# Mutating a minibinder against E2 family protein E

The target was E2 family protein E from Actinomycetes.

Target sequence: MDLPAEDHAYLSREGYAYDVFDEDGMLCVQLNDVALPRGLNTARADILLRLAPLYPDVPPDMWWMAPAVTTARGAVIPATEQQETHRGRAWQRWSRHLPPDAWLAGTDSLESYLALIRTELREAAGATA

Starting binder sequence: DDKMHDFLVSLVKLNDPEQFDFYFKQIPKKLQKRVYDYIKKNARTKAEKEMFEGIKKLYKALQ

Co-folded model of the target and the binder:
């Protein structure tokens, strides 16, 4: 499996350092050293995406962060309490499902999904202001 | 279809109903039936059988 050419083009154009690999029947993308909004416990983190076999017809469900992200004061962000092991490394699971009908195959992509992730991260950071 | 079927079956073995429910709703009805029938026939552990009871309710709700 490989990412759609559109997703590779987006990630390269935006200057992401990323790896693509297969794990557990999913197409995975690890984004390295991504800048995070102010108000979280760390300025940068890795983001792991795990895409189901029918992607992009089927959206991503959730994402994973390493190291674990909390508020600046160390409070746990809702729906991030689970930790999983992927690539032999601990990852914080962010169980933030897309609403019904939020994903349009042929329109939505990693660009739109990462925009959602950034919005969720900003909201988590702002909740602690 | 075969990769997606196997992926959904793997989520039952991992006891991950949250991801199962998300993906199961979004696949074609023919594939939903194929996955449902397979799990019905092949669920063996207590955890798999308990998860199947939730899958049965979900599948019936999607009909």
């Amino acid at each position: 499996m490989d990412l759609p050419a559109e997703d590779h083009a987006y990630l390269s154009r935006e200057g992401y350092a990323y790896d693509v690999f297969d794990e557990d029947g999913m197409l995975c993308v690890q984004l390295n050293d991504v800048a995070l909004p102010r108000g979280l416990n760390t300025a940068r983190a890795d983001i792991l995406l795990r895409l189901a076999p029918l992607y992009p017809d089927v959206p991503p469900d959730m994402w994973w962060m390493a190291p674990a992200v909390t508020t600046a004061r160390g409070a746990v962000i809702p729906a991030t309490e689970q930790q999983e092991t992927h690539r032999g490394r601990a990852w914080q699971r962010w169980s933030r499902h897309l609403p019904p009908d939020a994903w349009l195959a042929g329109t939505d992509s990693l660009e739109s999904y990462l925009a959602l992730i950034r919005t969720e991260l900003r909201e988590a950071a702002g909740a602690t202001a | 279809d075969d990769k997606m079927h196997d992926f959904l079956v793997s989520l039952v073995k991992l006891n991950d109903p949250e991801q199962f429910d998300f993906y199961f709703k979004q696949i074609p009805k023919k594939l939903q039936k194929r996955v449902y029938d397979y799990i019905k026939k092949n669920a063996r552990t207590k955890a798999e059988k308990e998860m199947f009871e939730g899958i049965k309710k979900l599948y019936k709700a999607l009909q």

All structures and outcomes here came from computational prediction, and none from an assay.

## Helix 2 and its neighbours

Step 1 mutated the binder's Gln19 to Leu and Phe22 to Lys, and the variant ranked far lower than the reference, meaning the best design so far, here the starting sequence. Both residues sat on helix 2, Gln19 against target Met62 and Phe22 across target Pro59, Pro60, Asp61 and His97. Proline and histidine rings make good partners for an aromatic face, which a flexible, charged lysine lacks. The variant could not be placed reliably on the target, so its new contacts were unknown.

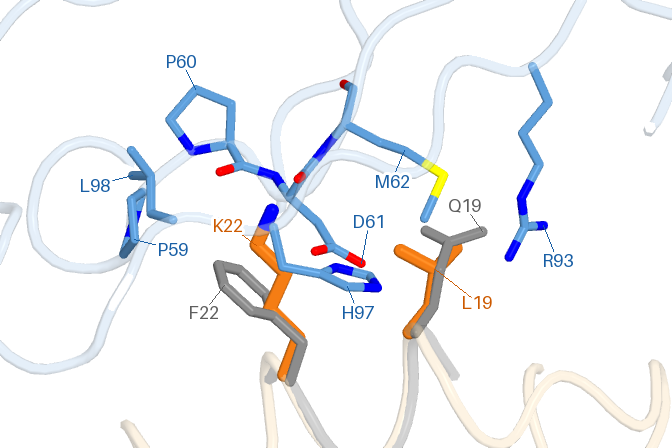
Gln19 to Leu and Phe22 to Lys laid onto the earlier design's pose, with old side chains gray, new ones orange, and target residues, including Pro59, Met62 and His97, blue. Only one of the repeated predictions is pictured each time, with dashes for its possible hydrogen bonds; the text counts only contacts that most of the models share.

Step 2 combined Phe7 to Trp with Phe22 to His and scored far below the reference. On binder helix 1, Phe7 had rested against target Met26, Ala52 and Pro53. Tryptophan may have been too bulky for that nonpolar patch, or histidine too small and polar to stand in for Phe22. No dependable binding mode emerged to distinguish these possibilities.

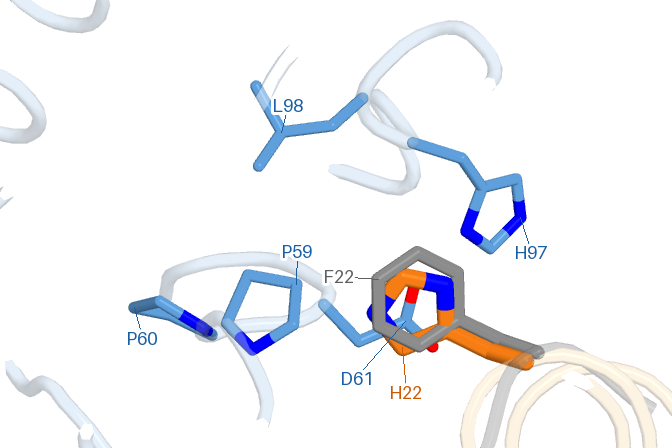
Phe22 to His laid onto the earlier design's pose, beside target Pro59, Pro60, Asp61 and His97.

In step 3, Glu18 to Arg with Phe22 to Leu was predicted to impair binding severely. The binder's Glu18 had formed a salt bridge with target Arg93 and hydrogen bonds with target Ser95 and His97. Arginine would bring a positive charge to a site suited to a carboxylate, while leucine would keep position 22 hydrophobic but remove its flat ring. Either could have hurt, and the variant's placement was uncertain.

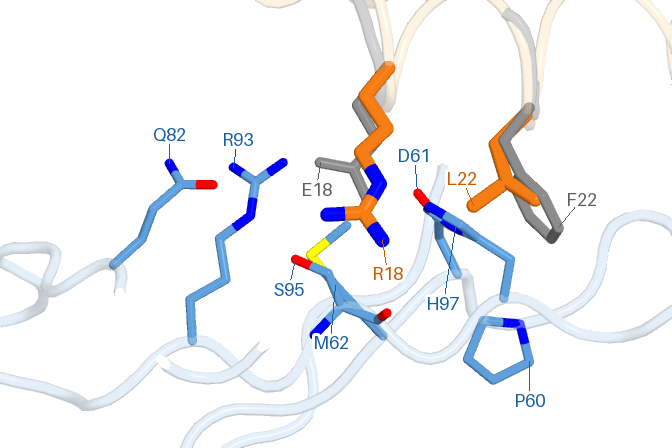
Glu18 to Arg and Phe22 to Leu laid onto the earlier design's pose, near target Pro60, Arg93, Ser95 and His97.

Phe7 to Trp and Glu18 to Met, paired in step 4, ranked lower than the reference. Methionine has roughly the reach of glutamate and might still lie against target His97, but it cannot form the salt bridge to target Arg93. With no trustworthy model of the complex, I could not separate that loss from the effect of the larger ring at binder position 7.

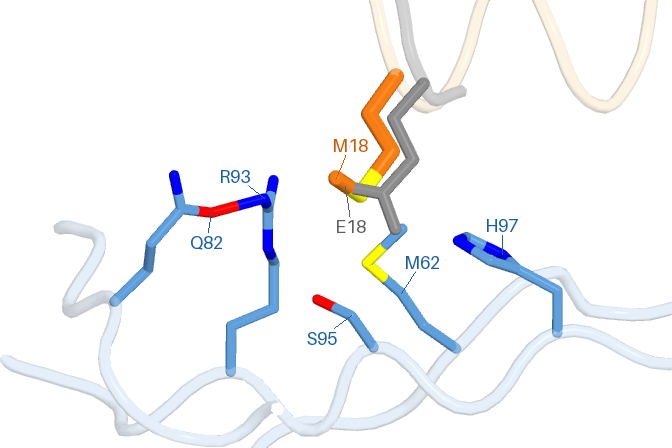
Glu18 to Met, with target Met62, Arg93, Ser95 and His97.

## The loop at Asp16 and the face of helix 2

Step 5 changed Asp16 to Val and Phe22 to Lys, and the predicted effect was strongly negative. Asp16, in the loop between the binder's first two helices, had shared target Arg93 with Glu18 through a salt bridge of its own. The variant thus gave up both a charge partner for that arginine and the ring on the target's prolines, and it found no well-defined position on the target.

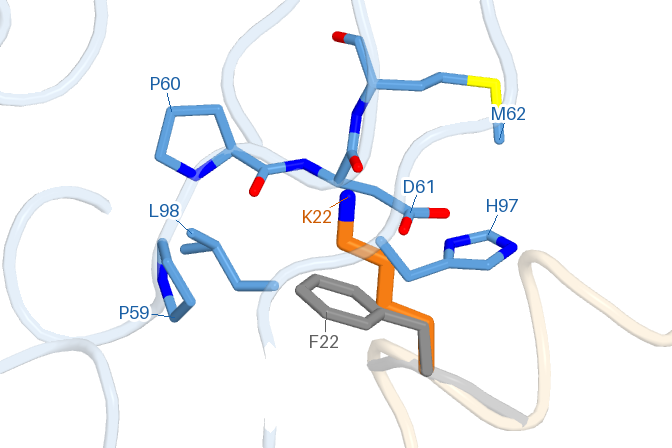
Phe22 to Lys laid onto the earlier design's pose, among target Pro59, Pro60, Asp61 and His97.

With Asp16 to Glu and Tyr23 to Arg, step 6 scored below the reference. The binder's Tyr23 had lain against target Ala52, Val58 and Asp61, hydrogen bonding to the backbone of Asp61. Arginine probably suited this partly nonpolar site less well, while glutamate preserved the loop's charge but altered its reach. The modelled complex was too uncertain to show where either new side chain went.

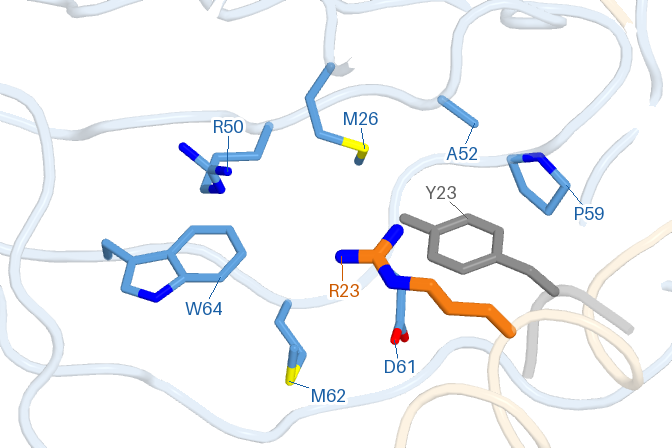
Tyr23 to Arg, with target Met26, Arg50, Ala52 and Asp61.

Step 7, Glu18 to Tyr with Gln26 to Asn, was predicted to diminish binding. Tyrosine can make hydrogen bonds but offers no negative charge to target Arg93. At the end of binder helix 2, Gln26 had leaned on target Val58 and Pro59, and asparagine would hold the same amide closer to the backbone. I suspected the lost charge, although the pairing and an unreliable pose left that unproven.

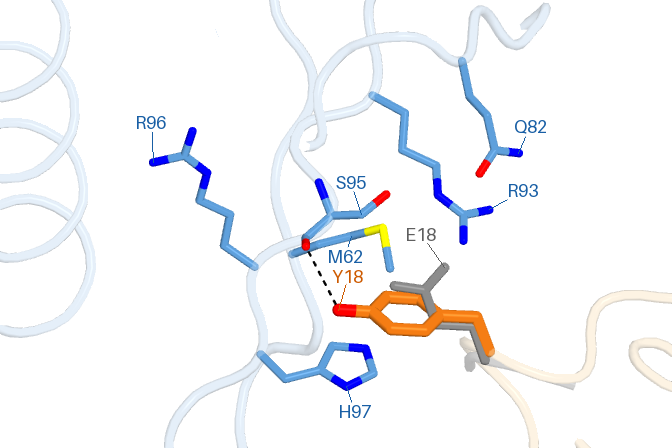
Glu18 to Tyr, near target Met62, Arg93, Ser95 and His97.

Step 8 made the single mutation Asp16 to Leu, which ranked far lower than the reference. Leucine resembles aspartate in shape but is uncharged, so the likeliest cause was the missing salt bridge to target Arg93. Aspartate evidently earned its place despite lying near the like charge of target Glu84. It may also have helped shape the binder's loop, which the poorly defined complex could not settle.

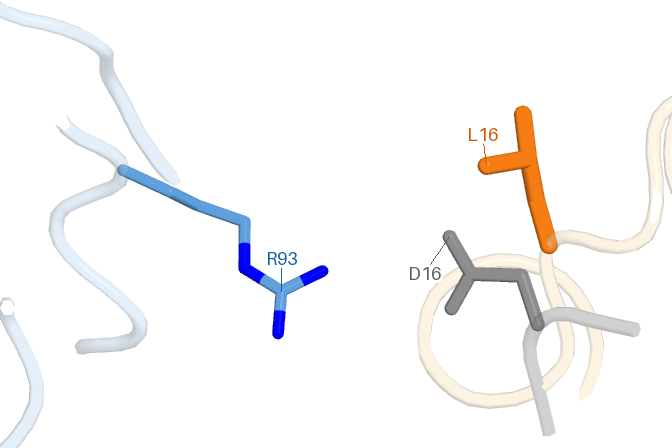
Asp16 to Leu beside target Arg93.

In step 9, Phe22 to Tyr and Ile27 to Trp scored far below the reference. Ile27, in the binder loop after helix 2, had only grazed target Leu54. The added hydroxyl at position 22 may have been hard to accommodate among the target's prolines and His97, or the bulky tryptophan may have disturbed the loop. The prediction gave no credible arrangement in which to check either idea.

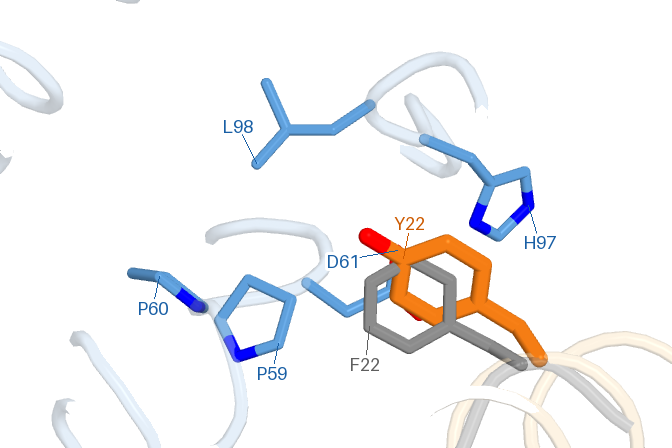
Phe22 to Tyr, with target Pro59, Pro60, Asp61 and His97.

## Around the end of helix 2, and helix 4

Ile27 to Ala, alone in step 10, ranked about level with the reference and was not carried forward. The faint contact with target Leu54 disappeared, and alanine made no lasting contact in its place. The bulk of isoleucine therefore seemed to contribute little at this edge of the interface.

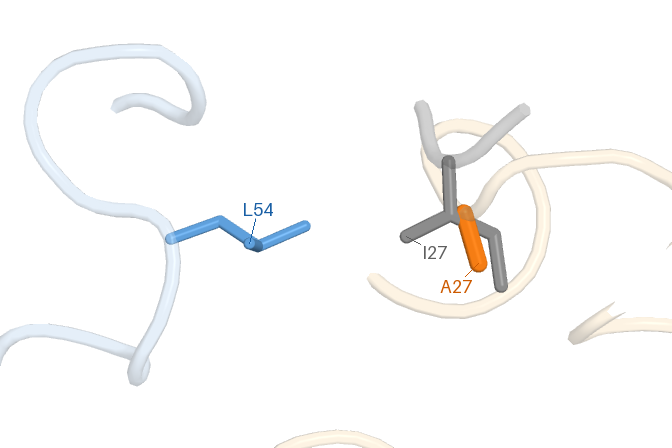
Ile27 to Ala beside target Leu54.

Step 11 introduced Tyr23 to Thr and Gln26 to Trp, with a negative predicted effect. Threonine is probably too short to span target Ala52, Val58 and Asp61 as tyrosine had, and its branched side chain is less comfortable in a helix. Tryptophan, in turn, would need much more room than glutamine beside target Val58 and Pro59. The binder's position was unresolved, and neither mutation could be singled out.

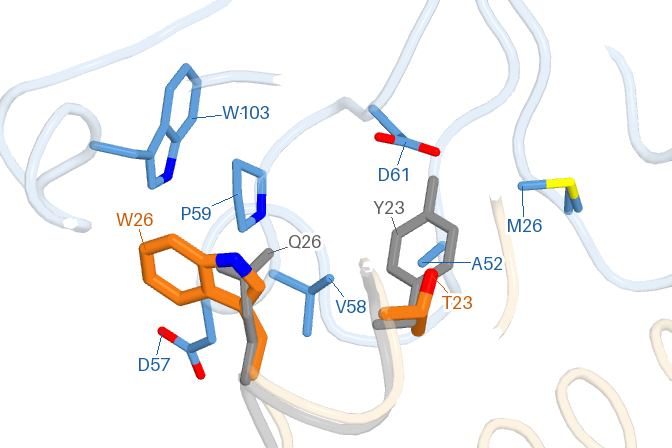
Tyr23 to Thr and Gln26 to Trp, with target Ala52, Val58, Pro59 and Asp61.

Step 12 mutated Lys49 to Arg and Lys60 to Asp, and predicted binding was essentially unchanged. Both positions lay on binder helix 4 and had no persistent contact with the target before or after, which probably explained why even a charge reversal was tolerated. Neither mutation was kept.

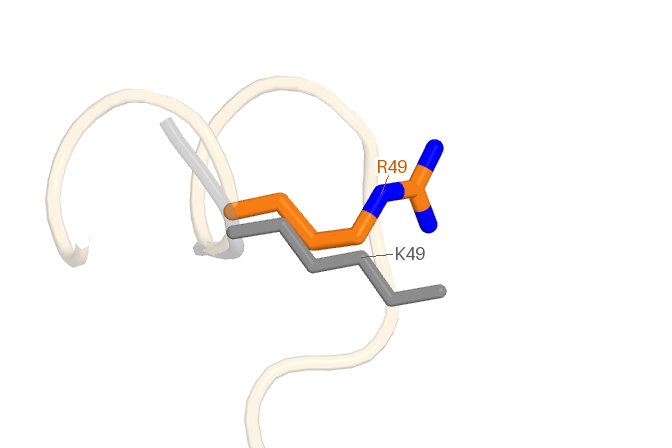
Lys49 to Arg, with no target residue close enough to be drawn.

Lys3 to Leu with Tyr23 to Val, in step 13, was predicted to diminish binding sharply. Lys3 on binder helix 1 had rested on target Pro53, a contact that leucine could in principle make too. Valine would lose both the ring and the hydroxyl of Tyr23, making it my stronger suspect. That remained an inference, since the mutations came together and the variant had no convincing pose.

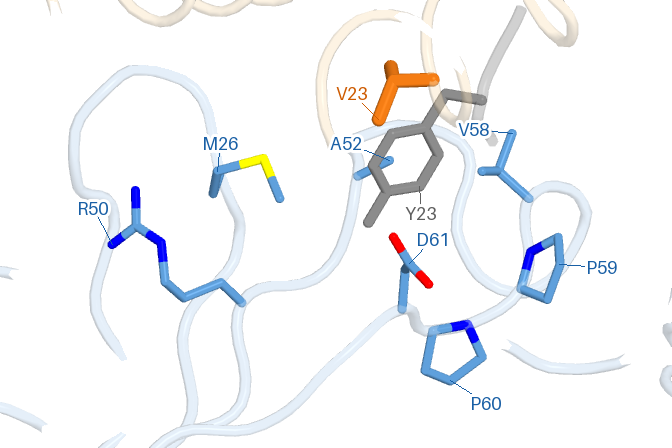
Tyr23 to Val, near target Ala52, Val58 and Asp61.

Step 14 made Phe22 to Lys on its own, and it scored far below the reference, which was still the starting design. This mutation was therefore sufficient for a large drop like those in steps 1 and 5, without clearing its partners there. The binder again lacked a reliable placement, suggesting that the phenyl ring against target Pro59, Pro60, Asp61 and His97 had served as an anchor.

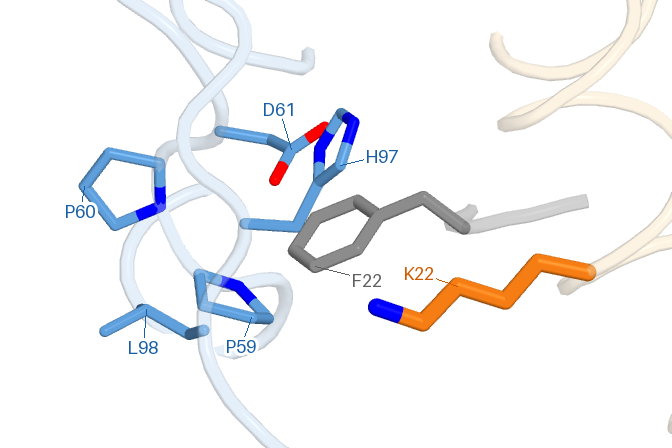
Phe22 to Lys, with target Pro59, Pro60, Asp61 and His97.

Step 15 paired Gln26 to Ser with Ile27 to Val and ranked far higher, becoming the new reference. Ser26 kept the contact with target Val58 but no longer lay firmly against Pro59, while Val27 brushed target Val58 instead of Leu54. These modest shifts did not explain so large a gain. Smaller side chains may have let the end of helix 2 settle more comfortably, but neither mutation was tested alone, so the credit belonged to the pair.

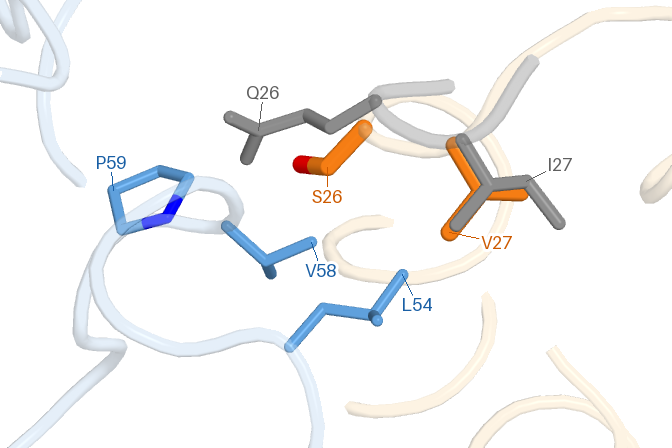
Gln26 to Ser and Ile27 to Val, with target Leu54, Val58 and Pro59.

## Helix 1 and the rim of the interface

In step 16, Leu14 to Lys was predicted to improve binding, and it joined the reference. Leucine, at the end of binder helix 1, had made no sustained contact with the target, whereas lysine reached target Asp24 and formed a salt bridge. It also came near the positive charge of target Arg50, but the attraction apparently outweighed that repulsion.

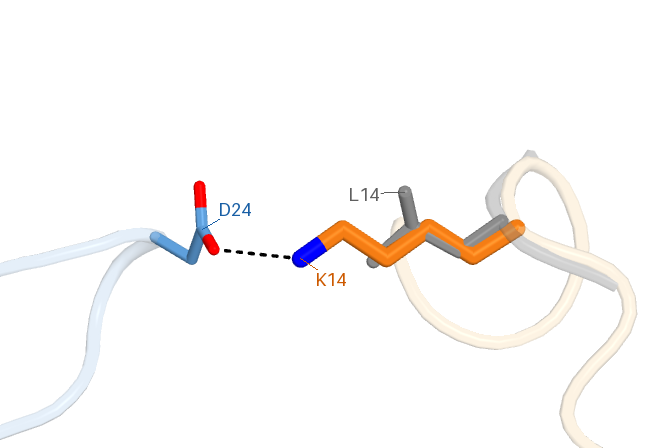
Leu14 to Lys beside target Asp24.

Step 17 added Asp1 to Ser and Ile39 to Leu, scored above the reference and replaced it. At the binder's N terminus, Asp1 had just skimmed target Leu54, and serine made no regular contact. Position 39, on binder helix 3, did not engage the target with either side chain, and elsewhere binder Tyr23 lost a contact with target Met26. The contacts did not account for the improvement, which may have been an indirect effect of either mutation.

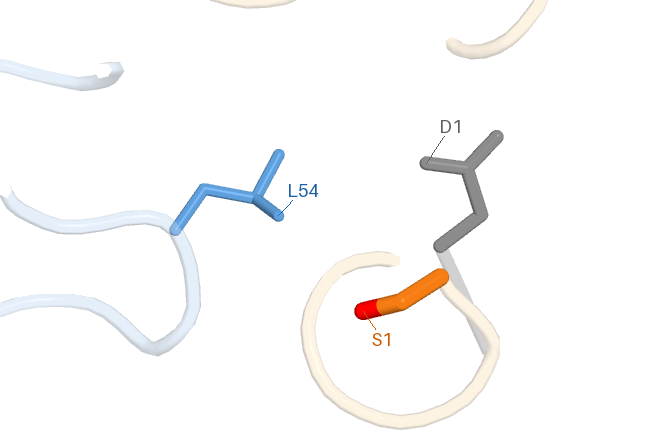
Asp1 to Ser near target Leu54.

For Ser1 to Gln with Ser26 to Arg, in step 18, the predicted effect was strongly negative. Binder position 1 stayed uninvolved. Ser26 had by now only lightly touched target Val58 and Pro59, whereas arginine lay on Pro59 and hydrogen bonded to the target backbone at Leu98 and Pro99. Binder Tyr23 regained its hydrogen bond to the backbone of target Asp61, but binder Glu18 lost its packing against target Met62. The added contacts may have come at the price of shifting helix 2, although a role for Gln1 could not be excluded.

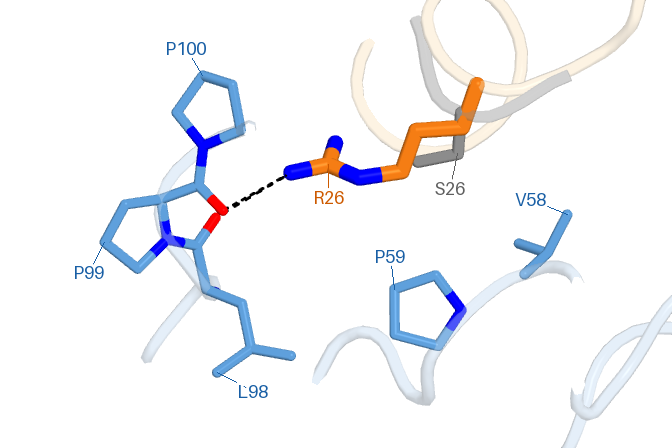
Ser26 to Arg, with target Val58, Pro59, Leu98 and Pro99.

Step 19 changed only Ser26 to Phe and ranked far lower than the reference. The ring settled against target Val58, Pro59 and Pro100, yet binder Glu18 again lost its contact with target Met62. That two chemically different large residues brought the same loss suggested that bulk at position 26 disturbed the seating of helix 2 two turns away.

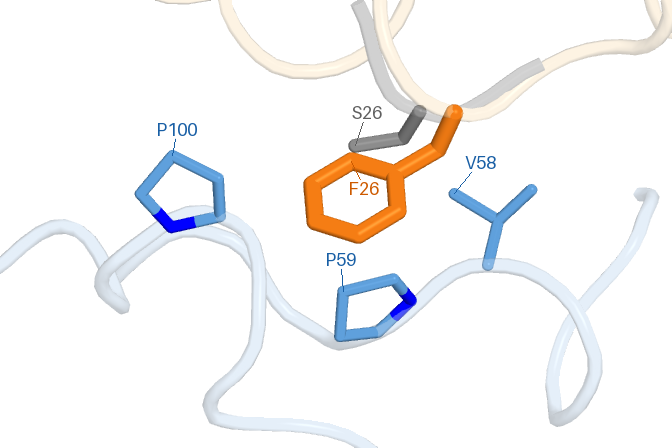
Ser26 to Phe, with target Val58, Pro59 and Pro100.

## The interface as a whole

The best design was the one from step 17, which ranked far higher than the start. It carried Asp1 to Ser, Leu14 to Lys, Gln26 to Ser, Ile27 to Val and Ile39 to Leu, and its interface was predicted with confidence.

Final binder sequence: SDKMHDFLVSLVKKNDPEQFDFYFKSVPKKLQKRVYDYLKKNARTKAEKEMFEGIKKLYKALQ

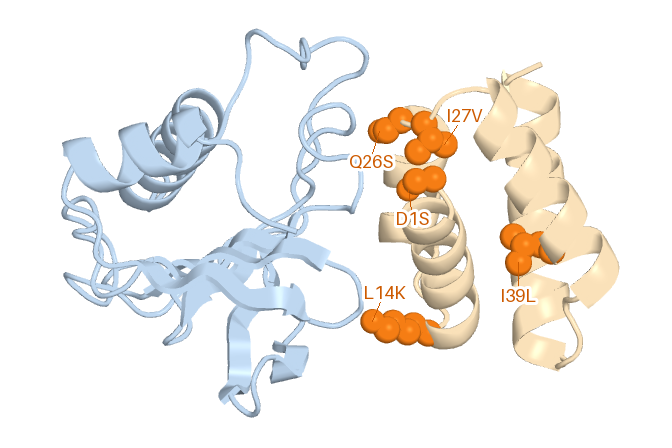
The whole final complex, with the target pale blue, the binder pale orange and the side chains that differ from the start shown as orange spheres.

The predictions favored a binder that laid aromatic rings on the target's proline-rich loop: Phe22 against target Pro59, Pro60, Asp61 and nearby His97, and Tyr23 against target Ala52, Val58 and Asp61. Every variant replacing either ranked lower, though only Phe22 to Lys was tested alone. Alongside them, the binder's Lys3, Met4 and Phe7 supplied nonpolar packing around target Pro53, and its Gln19 covered target Met62.

They also favored complementary charges, with acidic side chains at binder positions 16 and 18 for target Arg93, and lysine at position 14 for target Asp24. Single mutations supported positions 16 and 14, while the case for Glu18 rested on its contacts and on paired mutations. At the end of helix 2, the preferred combination was a small serine at 26 followed by valine at 27.

The changes to avoid, on these predictions, were replacing the two aromatic residues of helix 2, removing the negative charges facing target Arg93, and putting a large side chain at binder position 26, even one that made additional contacts.